# Fitting an antibody to the strands of a DUF1573 domain

One lysine on this target is held from two sides: an antibody's light chain meets its charge with a glutamate, while a heavy-chain loop packs and hydrogen-bonds against it. It sits on a face made mostly of β-strands, in a DUF1573 domain-containing protein from Odoribacteraceae.

The target sequence: MYKIILSLLCILGYSCTAPKPDLVLSTSIYDFGILETNHIYKGAVIIKNAGKGVLKIQAVDPDCSCTDVSVTKKELSAGDTCLLKFIYNTHLKSGKYENYICITANTDSLVHILQINSLVDL

The starting antibody Fv, with its heavy and light variable domains: VH: EVQLVESGPGLVKPSETLSLTCTVSRFSVSDDNWTWIRQPPGKGLEWIGGISYSGSTTYSSWAKSRVTISVDTSKNQFSLKLSSVTAADTAVYYCARLRDWGLDDPSGIDLWGQGTLVTVSS VL: DIQMTQSPSSLSASVGDRVTITCQSIKSKNPVPVGWYQQKPGKAPKLLIYETFSLQSGVPSRFSGSGSGTDFTLTISSLQPEDFATYYCAGIFSNPPWVTFGQGTKVEIK

Modelled complex:
């Protein structure tokens, strides 16, 4: 009875704005600096849900097979945080690189980008 | 059951070499990264250095010139040598396991020996 | 070298208080995974929080970690008698492997 009454209030056009998630990265650019070729390097950034809705991280996709990526949580309550962790392989690399990790989530902006910079074998 | 045990002389004369061994139980010393940490009486924790499963060593800046960390796989041990000691090297010395972070692996210093006091005195 | 600056150096609190300890990474341009350690007199340190946010197995849920950029916080939501101890943060770095401890915070009974 109580749950039905609550649902009917929403149906009757009472103004219900669903809480929205808001994905915030601790940085949009991660700079490894100067690296050696043929090595493995590890990095991480913080993902925060700065919104009031539940943040659902749907995918994390690197632009290169040189990068592996994961998140420590796929669902974040309001104000909650997790790590986006990545491993960068400089195999056969030489020069300046800009790489990207694409984060897909249930936010108004579907896609969020982390840029990863390196200078390999200077 | 105790998994890491420090052993060695509790008293070392100035200018001599402090030598400690950590005996590892229930784990293979070749499967993890290992570290030495010290704590002068009444003071904070101070990282000395570590050795990786691959045999690669890293030392804190103050330790570089005086410290050698090594592994003996046949005895399942790793060791610390600190040369040219002074009274400032009086501390409790801990051996520990350093889990380096990976995508799916937790990180941190998750196993600690009980510590051994080394006093540098004439 | 990256340094970890921890504050306060000591604090007094009563059972049931909310306690907050902060740690800041110096000379790091990127966030680093931070661990939090509890040490009781005469004992080895014990890992509480790993990778900035994650609770180590067997650690009570009243302990939590947070981070924002280079600023990191350990919170004890309701202080218990067994929580009077010294707490350390540590930066755990991977390129190359490196550890830096904060100076420690002694939590004393009021």
């Amino acid at each position: 009875m109580y749950k039905i009454i609550l649902s009917l209030l929403c149906i009757l056009g009472y103004s219900c704005t669903a809480p929205k998630p808001d994905l915030v990265l601790s940085t949009s650019i991660y700079d490894f600096g100067i690296l050696e070729t043929n090595h493995i390097y590890k990095g991480a950034v913080i993902i925060k849900n700065a919104g009031k809705g539940v943040l659902k991280i749907q995918a994390v996709d690197p632009d290169c097979s040189c990068t592996d990526v994961s998140v420590t949580k796929k669902e974040l309550s309001a104000g909650d945080t997790c790590l986006l962790k990545f491993i960068y392989n400089t195999h056969l690399k030489s020069g300046k690189y800009e790489n990207y990790i694409c984060i897909t989530a249930n936010t108004d902006s579907l896609v969020h980008i982390l840029q990863i910079n390196s200078l390999v074998d200077l | 059951e105790v998994q890491l045990v420090e052993s060695g002389p509790g008293l070392v004369k100035p200018s001599e070499t402090l030598s400690l061994t950590c005996t590892v139980s229930r784990f293979s010393v070749s499967d993890d990264n290992w570290t030495w940490i010290r704590q002068p009486p009444g003071k904070g924790l101070e990282w000395i250095g570590g050795i990786s499963y691959s045999g690669s060593t890293t030392y804190s800046s103050w330790a570089k010139s005086r410290v050698t960390i090594s592994v003996d796989t046949s005895k399942n041990q790793f060791s610390l040598k600190l040369s040219s000691v002074t009274a400032a090297d009086t501390a409790v010395y801990y051996c520990a396991r350093l889990r380096d972070w990976g995508l799916d692996d937790p990180s941190g210093i998750d196993l600690w020996g009980q510590g051994t006091l080394v006093t540098v005195s004439s | 070298d990256i340094q970890m600056t921890q504050s306060p150096s000591s604090l007094s609190a009563s059972v049931g208080d909310r306690v907050t300890i902060t740690c800041q990474s110096i000379k790091s341009k990127n966030p680093v995974p931070v661990g939090w350690y509890q040490q009781k007199p005469g004992k080895a340190p014990k890992l509480l929080i790993y990778e900035t946010f994650s609770l180590q197995s067997g650690v009570p849920s009243r302990f939590s970690g947070s981070g924002s950029g280079t600023d990191f916080t350990l919170t004890i939501s309701s202080l218990q008698p067994e929580d009077f101890a010294t707490y350390y943060c540590a930066g755990i770095f991977s390129n190359p492997p490196w550890v830096t401890f904060g100076q420690g915070t002694k939590v004393e009974i009021k």

Antibody residues carry H: or L: and are numbered sequentially along each chain. Target residues, such as that lysine, K85, have no prefix. Every structure here is computed, and every outcome is a prediction rather than a measurement. Each step edits the current lead, the best design so far.

## The light-chain loops and the tip of CDR-H3

How do L:N30L and L:S94T together affect binding? In CDR-L1, L:N30 rests on Y30 and hydrogen-bonds to the backbone of D31, while L:S94 in CDR-L3 touches K42. Predicted affinity falls, and the model finds no reliable pose. Leucine cannot make asparagine's side-chain hydrogen bond, a plausible cause, though the edits are not tested separately.

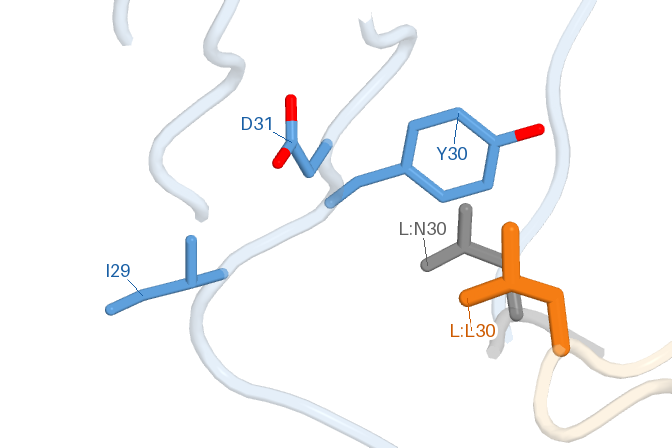
L:N30L near I29, Y30 and D31, with the old side chain gray, the new one orange and target residues blue. The close-ups each come from a single predicted structure, whose polar contacts are dashed; only those that persist from model to model count as bonds in the text.

Does L:P31K send binding up, down or nowhere? This CDR-L1 proline only grazes S26 and A44. Predicted binding goes sharply down, with no dependable pose. Such light contacts don't explain the drop, but proline restricts the backbone and may hold the loop in shape.

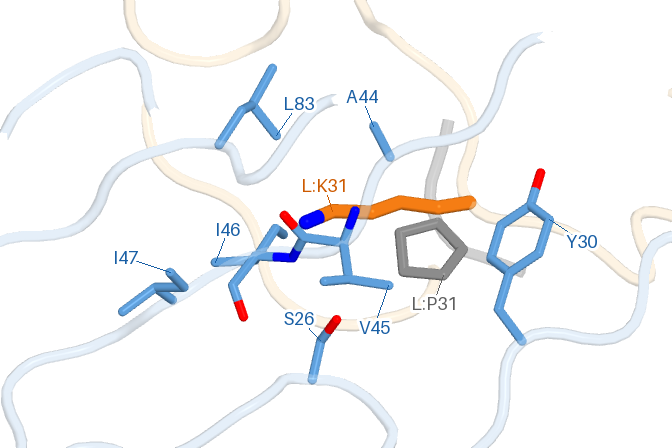
L:P31K, overlaid on the lead's pose, near S26, Y30, A44 and I46.

Is binding impaired by H:L103K? This CDR-H3 leucine lies across two strands, against D68, V69 and S70 on one and K85, F86 and I87 on the other, with a backbone hydrogen bond to S70. Yes, it is predicted to be impaired, and the pose becomes uncertain. Despite nearby D68, a charge is probably unwelcome on this partly nonpolar patch beside K85.

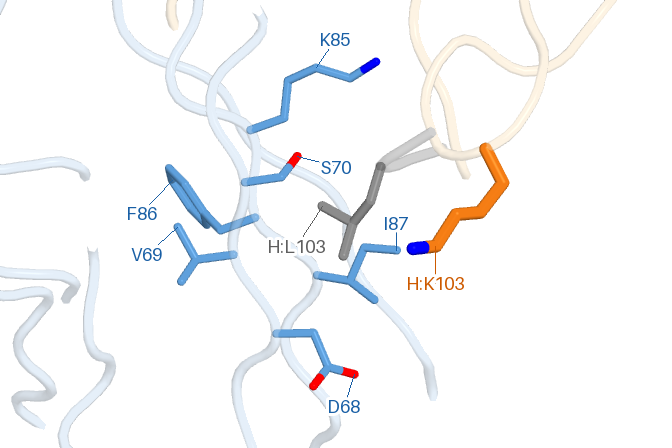
H:L103K, overlaid on the lead's pose, with D68 to S70 and K85 to I87.

Does L:F53L enhance, reduce or preserve affinity? The CDR-L2 phenylalanine covers I46, T81, C82 and L83. The prediction is about neutral, so the lead stays. Leucine keeps T81 and C82 but loses I46 and L83, while L:P31 picks up S26 and L:N95 picks up F32. The aromatic ring seems dispensable.

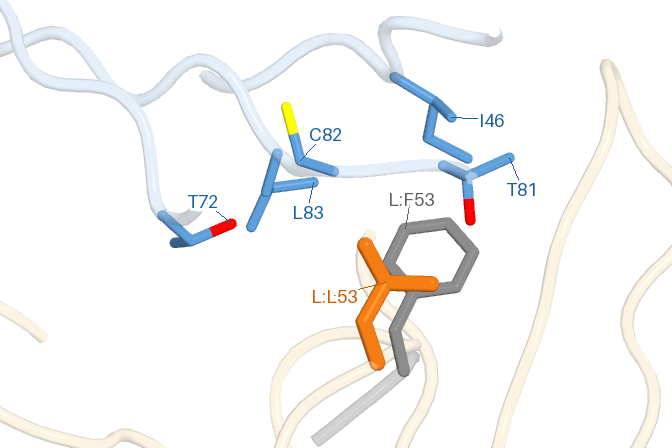
L:F53L beside I46, T81, C82 and L83.

Which way does L:S94Y move binding? The small serine sits against K42. Predicted binding is essentially flat, and the edit is not kept. Tyrosine also touches K42 and finds no new partner, suggesting room for bulk but little reward for it.

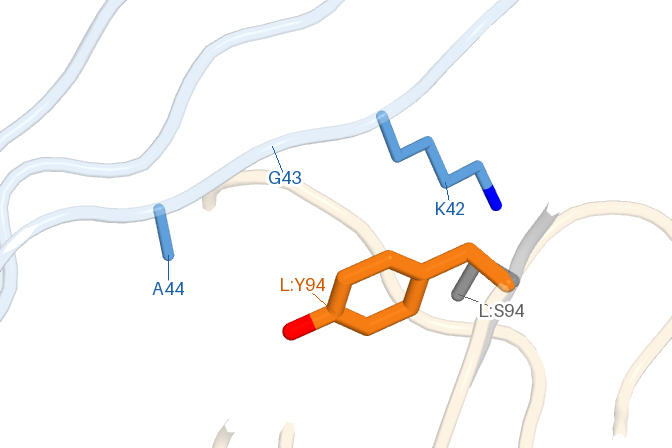
L:S94Y beside K42, G43 and A44.

Does L:E51Y impair binding? This is the CDR-L2 glutamate that forms a salt bridge with K85, and it also leans on L83. Yes, severely in the prediction, which no longer settles on a pose. Tyrosine is bulky and uncharged, so it likely leaves K85 without its counter-charge.

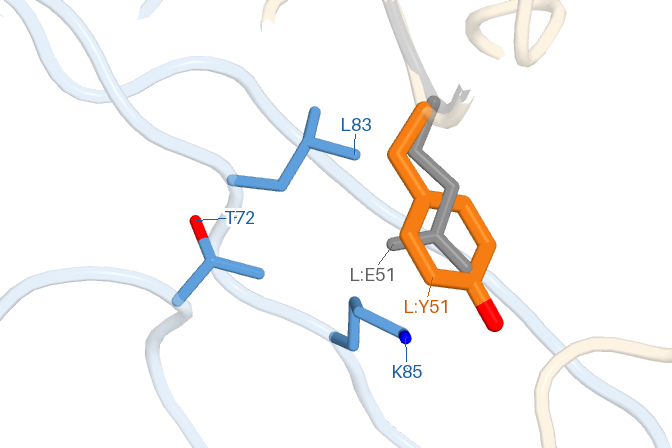
L:E51Y, overlaid on the lead's pose, near T72, L83 and K85.

What does H:L103Y do to affinity? The leucine, again, spans the strands carrying V69 and I87. The edit is predicted to reduce affinity, and the complex cannot be placed reliably. A long, flat ring may fit poorly where a compact, branched side chain sat.

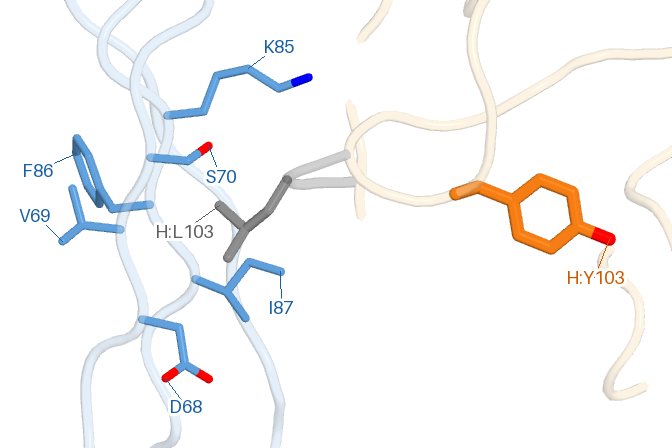
H:L103Y, overlaid on the lead's pose, with D68 to S70 and K85 to I87.

## The middle of the sheet and its flanks

Is binding up, down or flat with H:Y53S and H:W101I? H:Y53, in CDR-H2, has no stable target contact. H:W101, in CDR-H3, covers K42, G43, A44 and K85 and makes a backbone hydrogen bond to K42. Predicted binding goes up, and both edits enter the current lead.

H:S53 also stays off the target, while H:I101 keeps the hydrogen bond and the K85 packing. L:P31 gains Y30 and V45, and L:S94 leaves K42. Removing the large tryptophan may let CDR-L1 settle closer, but neither edit can be credited alone.

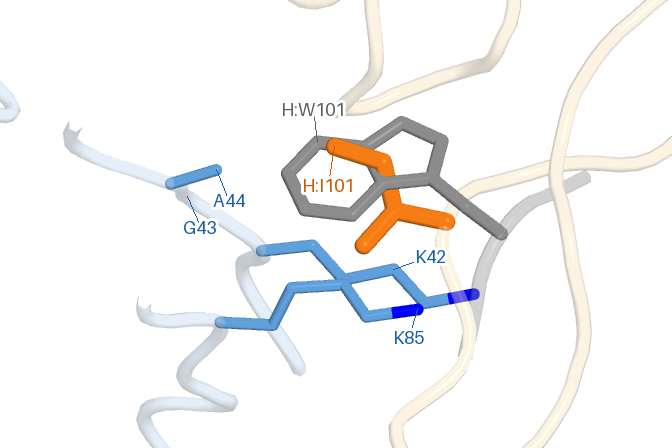
H:W101I beside K42, G43, A44 and K85.

Is binding harmed by L:F53M? The phenylalanine still lies over I46 and T81 to L83. Not at all: predicted binding improves, and methionine is carried forward. It touches T81 and C82, while L:P31 trades V45 for S26. A flexible nonpolar chain may fit more easily here, but leucine touched the same residues in the starting design without a gain, so the contacts don't explain the difference.

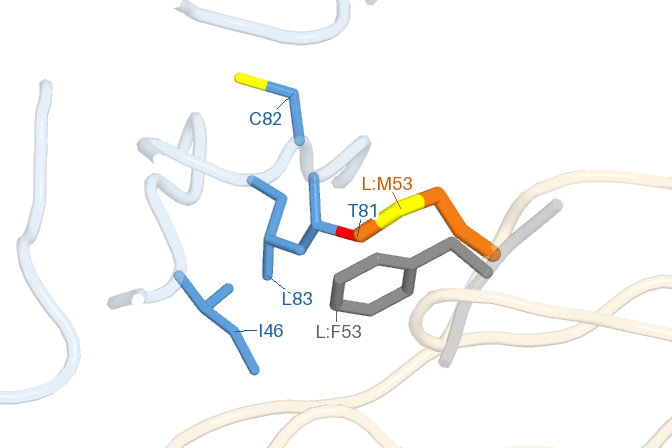
L:F53M beside I46, T81, C82 and L83.

Is H:L103G favorable, unfavorable or neutral? The leucine still packs on both strands and bonds to S70. The prediction is unfavorable. Glycine merely brushes K85, which also loses its packing with H:I101 and its backbone hydrogen bonds with H:G102 and H:D105. The leucine apparently seats the surrounding loop as well as filling its own patch.

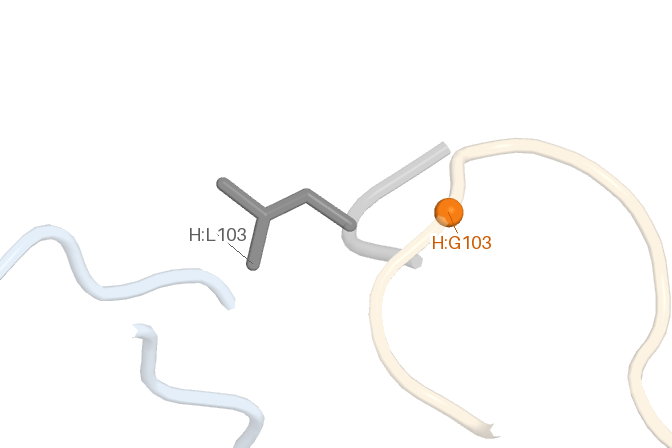
H:L103G, with the old binder overlaid on the new pose and no target residue near enough to draw.

Where does L:P31E take binding? In the current lead, the proline rests on S26 and T27. Predicted binding goes far down, and no trustworthy pose remains. With both charges faring badly, the likelier problem is losing proline's rigid, nonpolar ring.

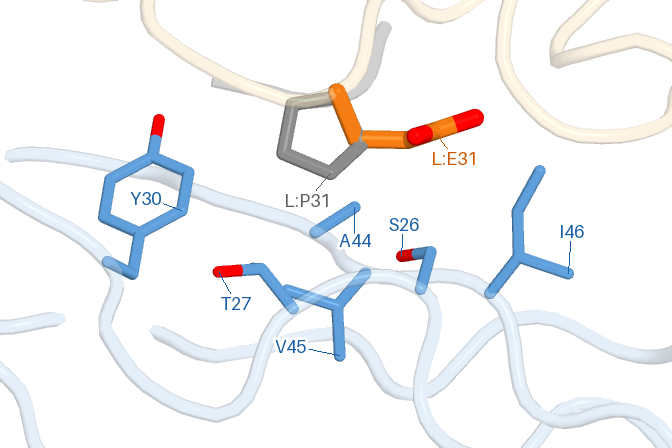
L:P31E near S26, T27, Y30 and V45.

Do H:L103I and L:N30L together impair binding? The leucine bridges the V69 and I87 strands, and the asparagine holds Y30 and the D31 backbone. Yes, the predicted loss is large, and the pose is unresolved. Isoleucine branches closer to the backbone and may fit differently, but the missing asparagine hydrogen bond could also be responsible.

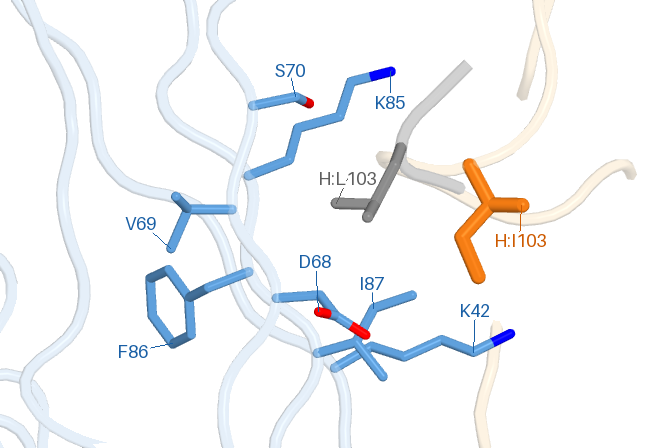
H:L103I, overlaid on the lead's pose, near K42, D68 to S70 and K85 to I87.

## Around L83 and the Y30 edge

How should L:P33L be classed: enhancing, reducing or neutral? This other CDR-L1 proline makes only glancing contact with A44. The edit is predicted to be strongly enhancing, and it joins the current lead.

Leucine packs against both A44 and L83, and L:M53 now reaches L83 too. H:I101 swaps its hydrogen bond to K42 for packing. The longer side chain probably fills a nonpolar gap between the strands that proline left open.

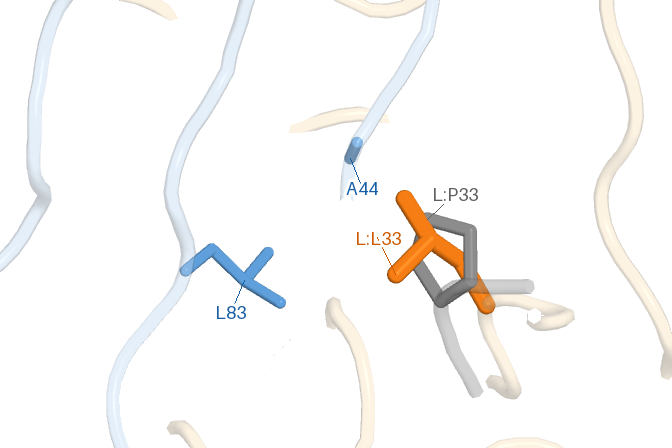
L:P33L beside A44 and L83.

Does binding rise, fall or hold with L:K29I? This CDR-L1 lysine lies against D31, with which it formed a salt bridge in the starting design. Predicted binding falls steeply. Isoleucine finds no lasting contact, and the pose shifts: H:I101 leaves G43 and K85, and H:L103 moves its backbone hydrogen bond from S70 to K85. New contacts from L:N30 to Y30 and L:P31 to I46 do not compensate. The charge near D31 may help keep the antibody aligned.

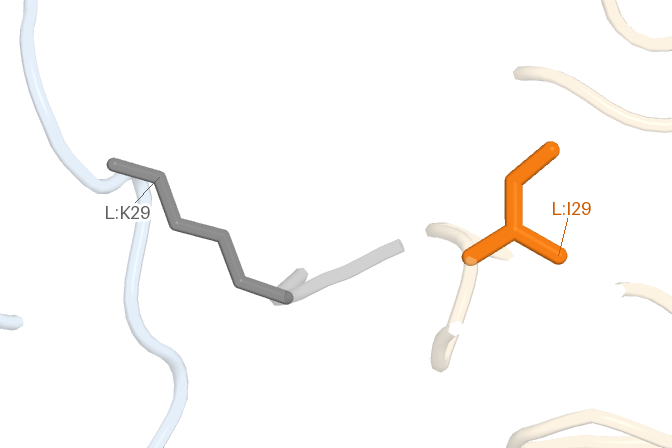
L:K29I, with the old binder overlaid on the new pose and no target residue near enough to draw.

Is L:E51K detrimental to binding? The glutamate still touches L83 and pairs with K85. Yes, predicted binding suffers badly, with no convincing pose. Lysine would face a like charge, and since neutral tyrosine also fared badly, the lost salt bridge is the likely common cause.

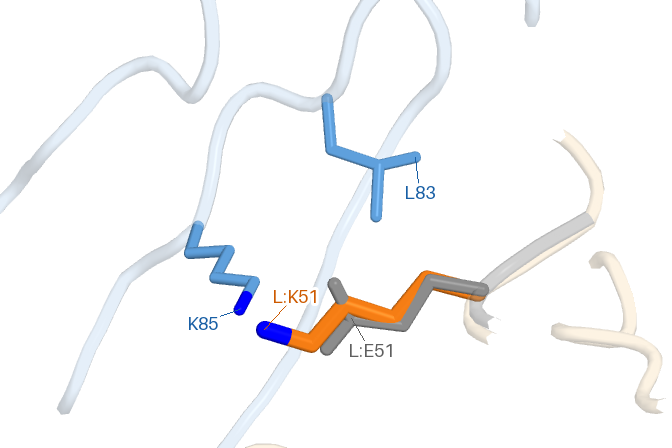
L:E51K, overlaid on the lead's pose, beside L83 and K85.

Do L:N30K and L:N95G strengthen, weaken or maintain affinity? L:N30 holds Y30 and the D31 backbone, while L:N95 in CDR-L3 rests on Y41 and hydrogen-bonds to the K42 backbone. Predicted affinity weakens. L:K30 makes no steady contact, and L:G95 only skims I40 and Y41. L:V32 and L:S94 pick up K42, but H:I101 loses G43 and K85. Both asparagines' hydrogen bonds are gone, and either loss could matter.

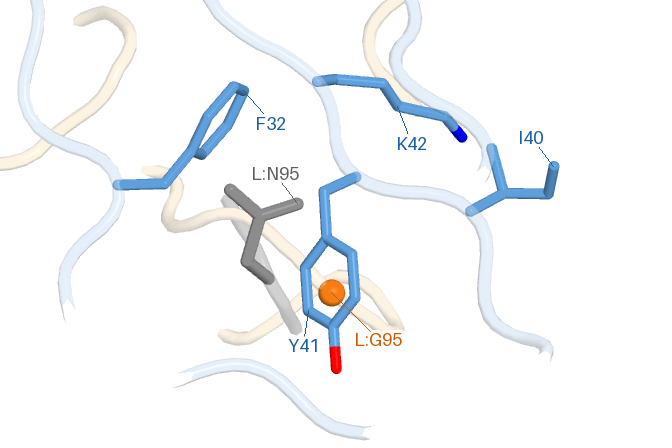
L:N95G near F32, I40, Y41 and K42.

Up, down or flat for L:N30M? The asparagine's partners remain Y30 and the D31 backbone. Predicted binding is down by a wide margin. Methionine does not engage the target, and L:P31 loses T27, although H:I101 and L:N95 add contacts with K42. This single edit shows that the position matters in the model, probably because a short amide can bond to the exposed backbone.

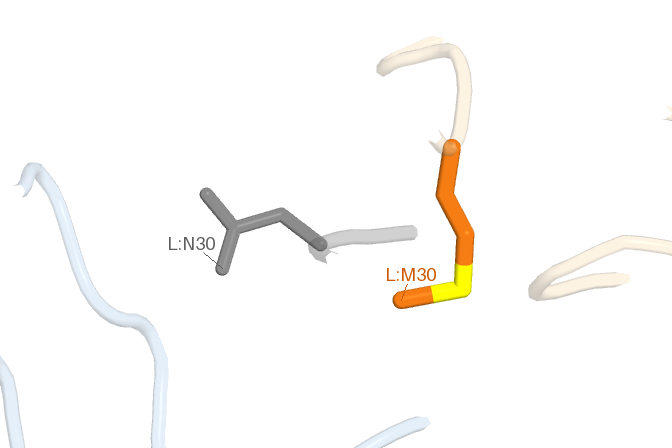
L:N30M, with the old binder overlaid on the new pose and no target residue near enough to draw.

## What this target wants from a binder

The best design overall carries H:Y53S, H:W101I, L:P33L and L:F53M. It is predicted to bind far better than the start, with a confidently modelled interface.

Its sequence: VH: EVQLVESGPGLVKPSETLSLTCTVSRFSVSDDNWTWIRQPPGKGLEWIGGISSSGSTTYSSWAKSRVTISVDTSKNQFSLKLSSVTAADTAVYYCARLRDIGLDDPSGIDLWGQGTLVTVSS VL: DIQMTQSPSSLSASVGDRVTITCQSIKSKNPVLVGWYQQKPGKAPKLLIYETMSLQSGVPSRFSGSGSGTDFTLTISSLQPEDFATYYCAGIFSNPPWVTFGQGTKVEIK

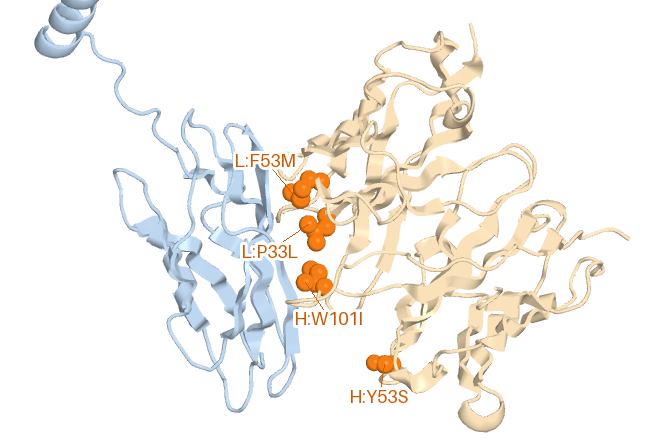
The whole final complex, with the target pale blue, the binder pale orange and side chains that differ from the start as orange spheres.

The predictions favor matched charges: glutamate at L:51 for K85, and lysine at L:29 beside D31. H:D100 forms a salt bridge with K42 in both the starting and final designs, though it was never edited.

They also favor nonpolar side chains of the right size across the sheet. Leucine at H:103 spans two strands, while H:G102 and H:D105 make backbone hydrogen bonds to K85. Leucine at L:33 covers A44 and L83, the largest gain from any step, and methionine at L:53 ends up against I46 and T81 to L83. Isoleucine suits H:101, although it arrived together with H:Y53S.

At the edges, the predictions favor asparagine at L:30 for the D31 backbone and proline at L:31. The asparagine at L:95 makes a similar bond to K42, but was only replaced as part of a pair. L:94 accepts tyrosine without benefit.

The predictions argue against removing the charge at L:51 or L:29, putting a charge at L:31, replacing the L:30 amide, or using lysine, tyrosine or glycine at H:103. A light contact is no guide to what can be changed: both CDR-L1 prolines began by grazing the target, yet the model favors keeping one and turning the other into leucine.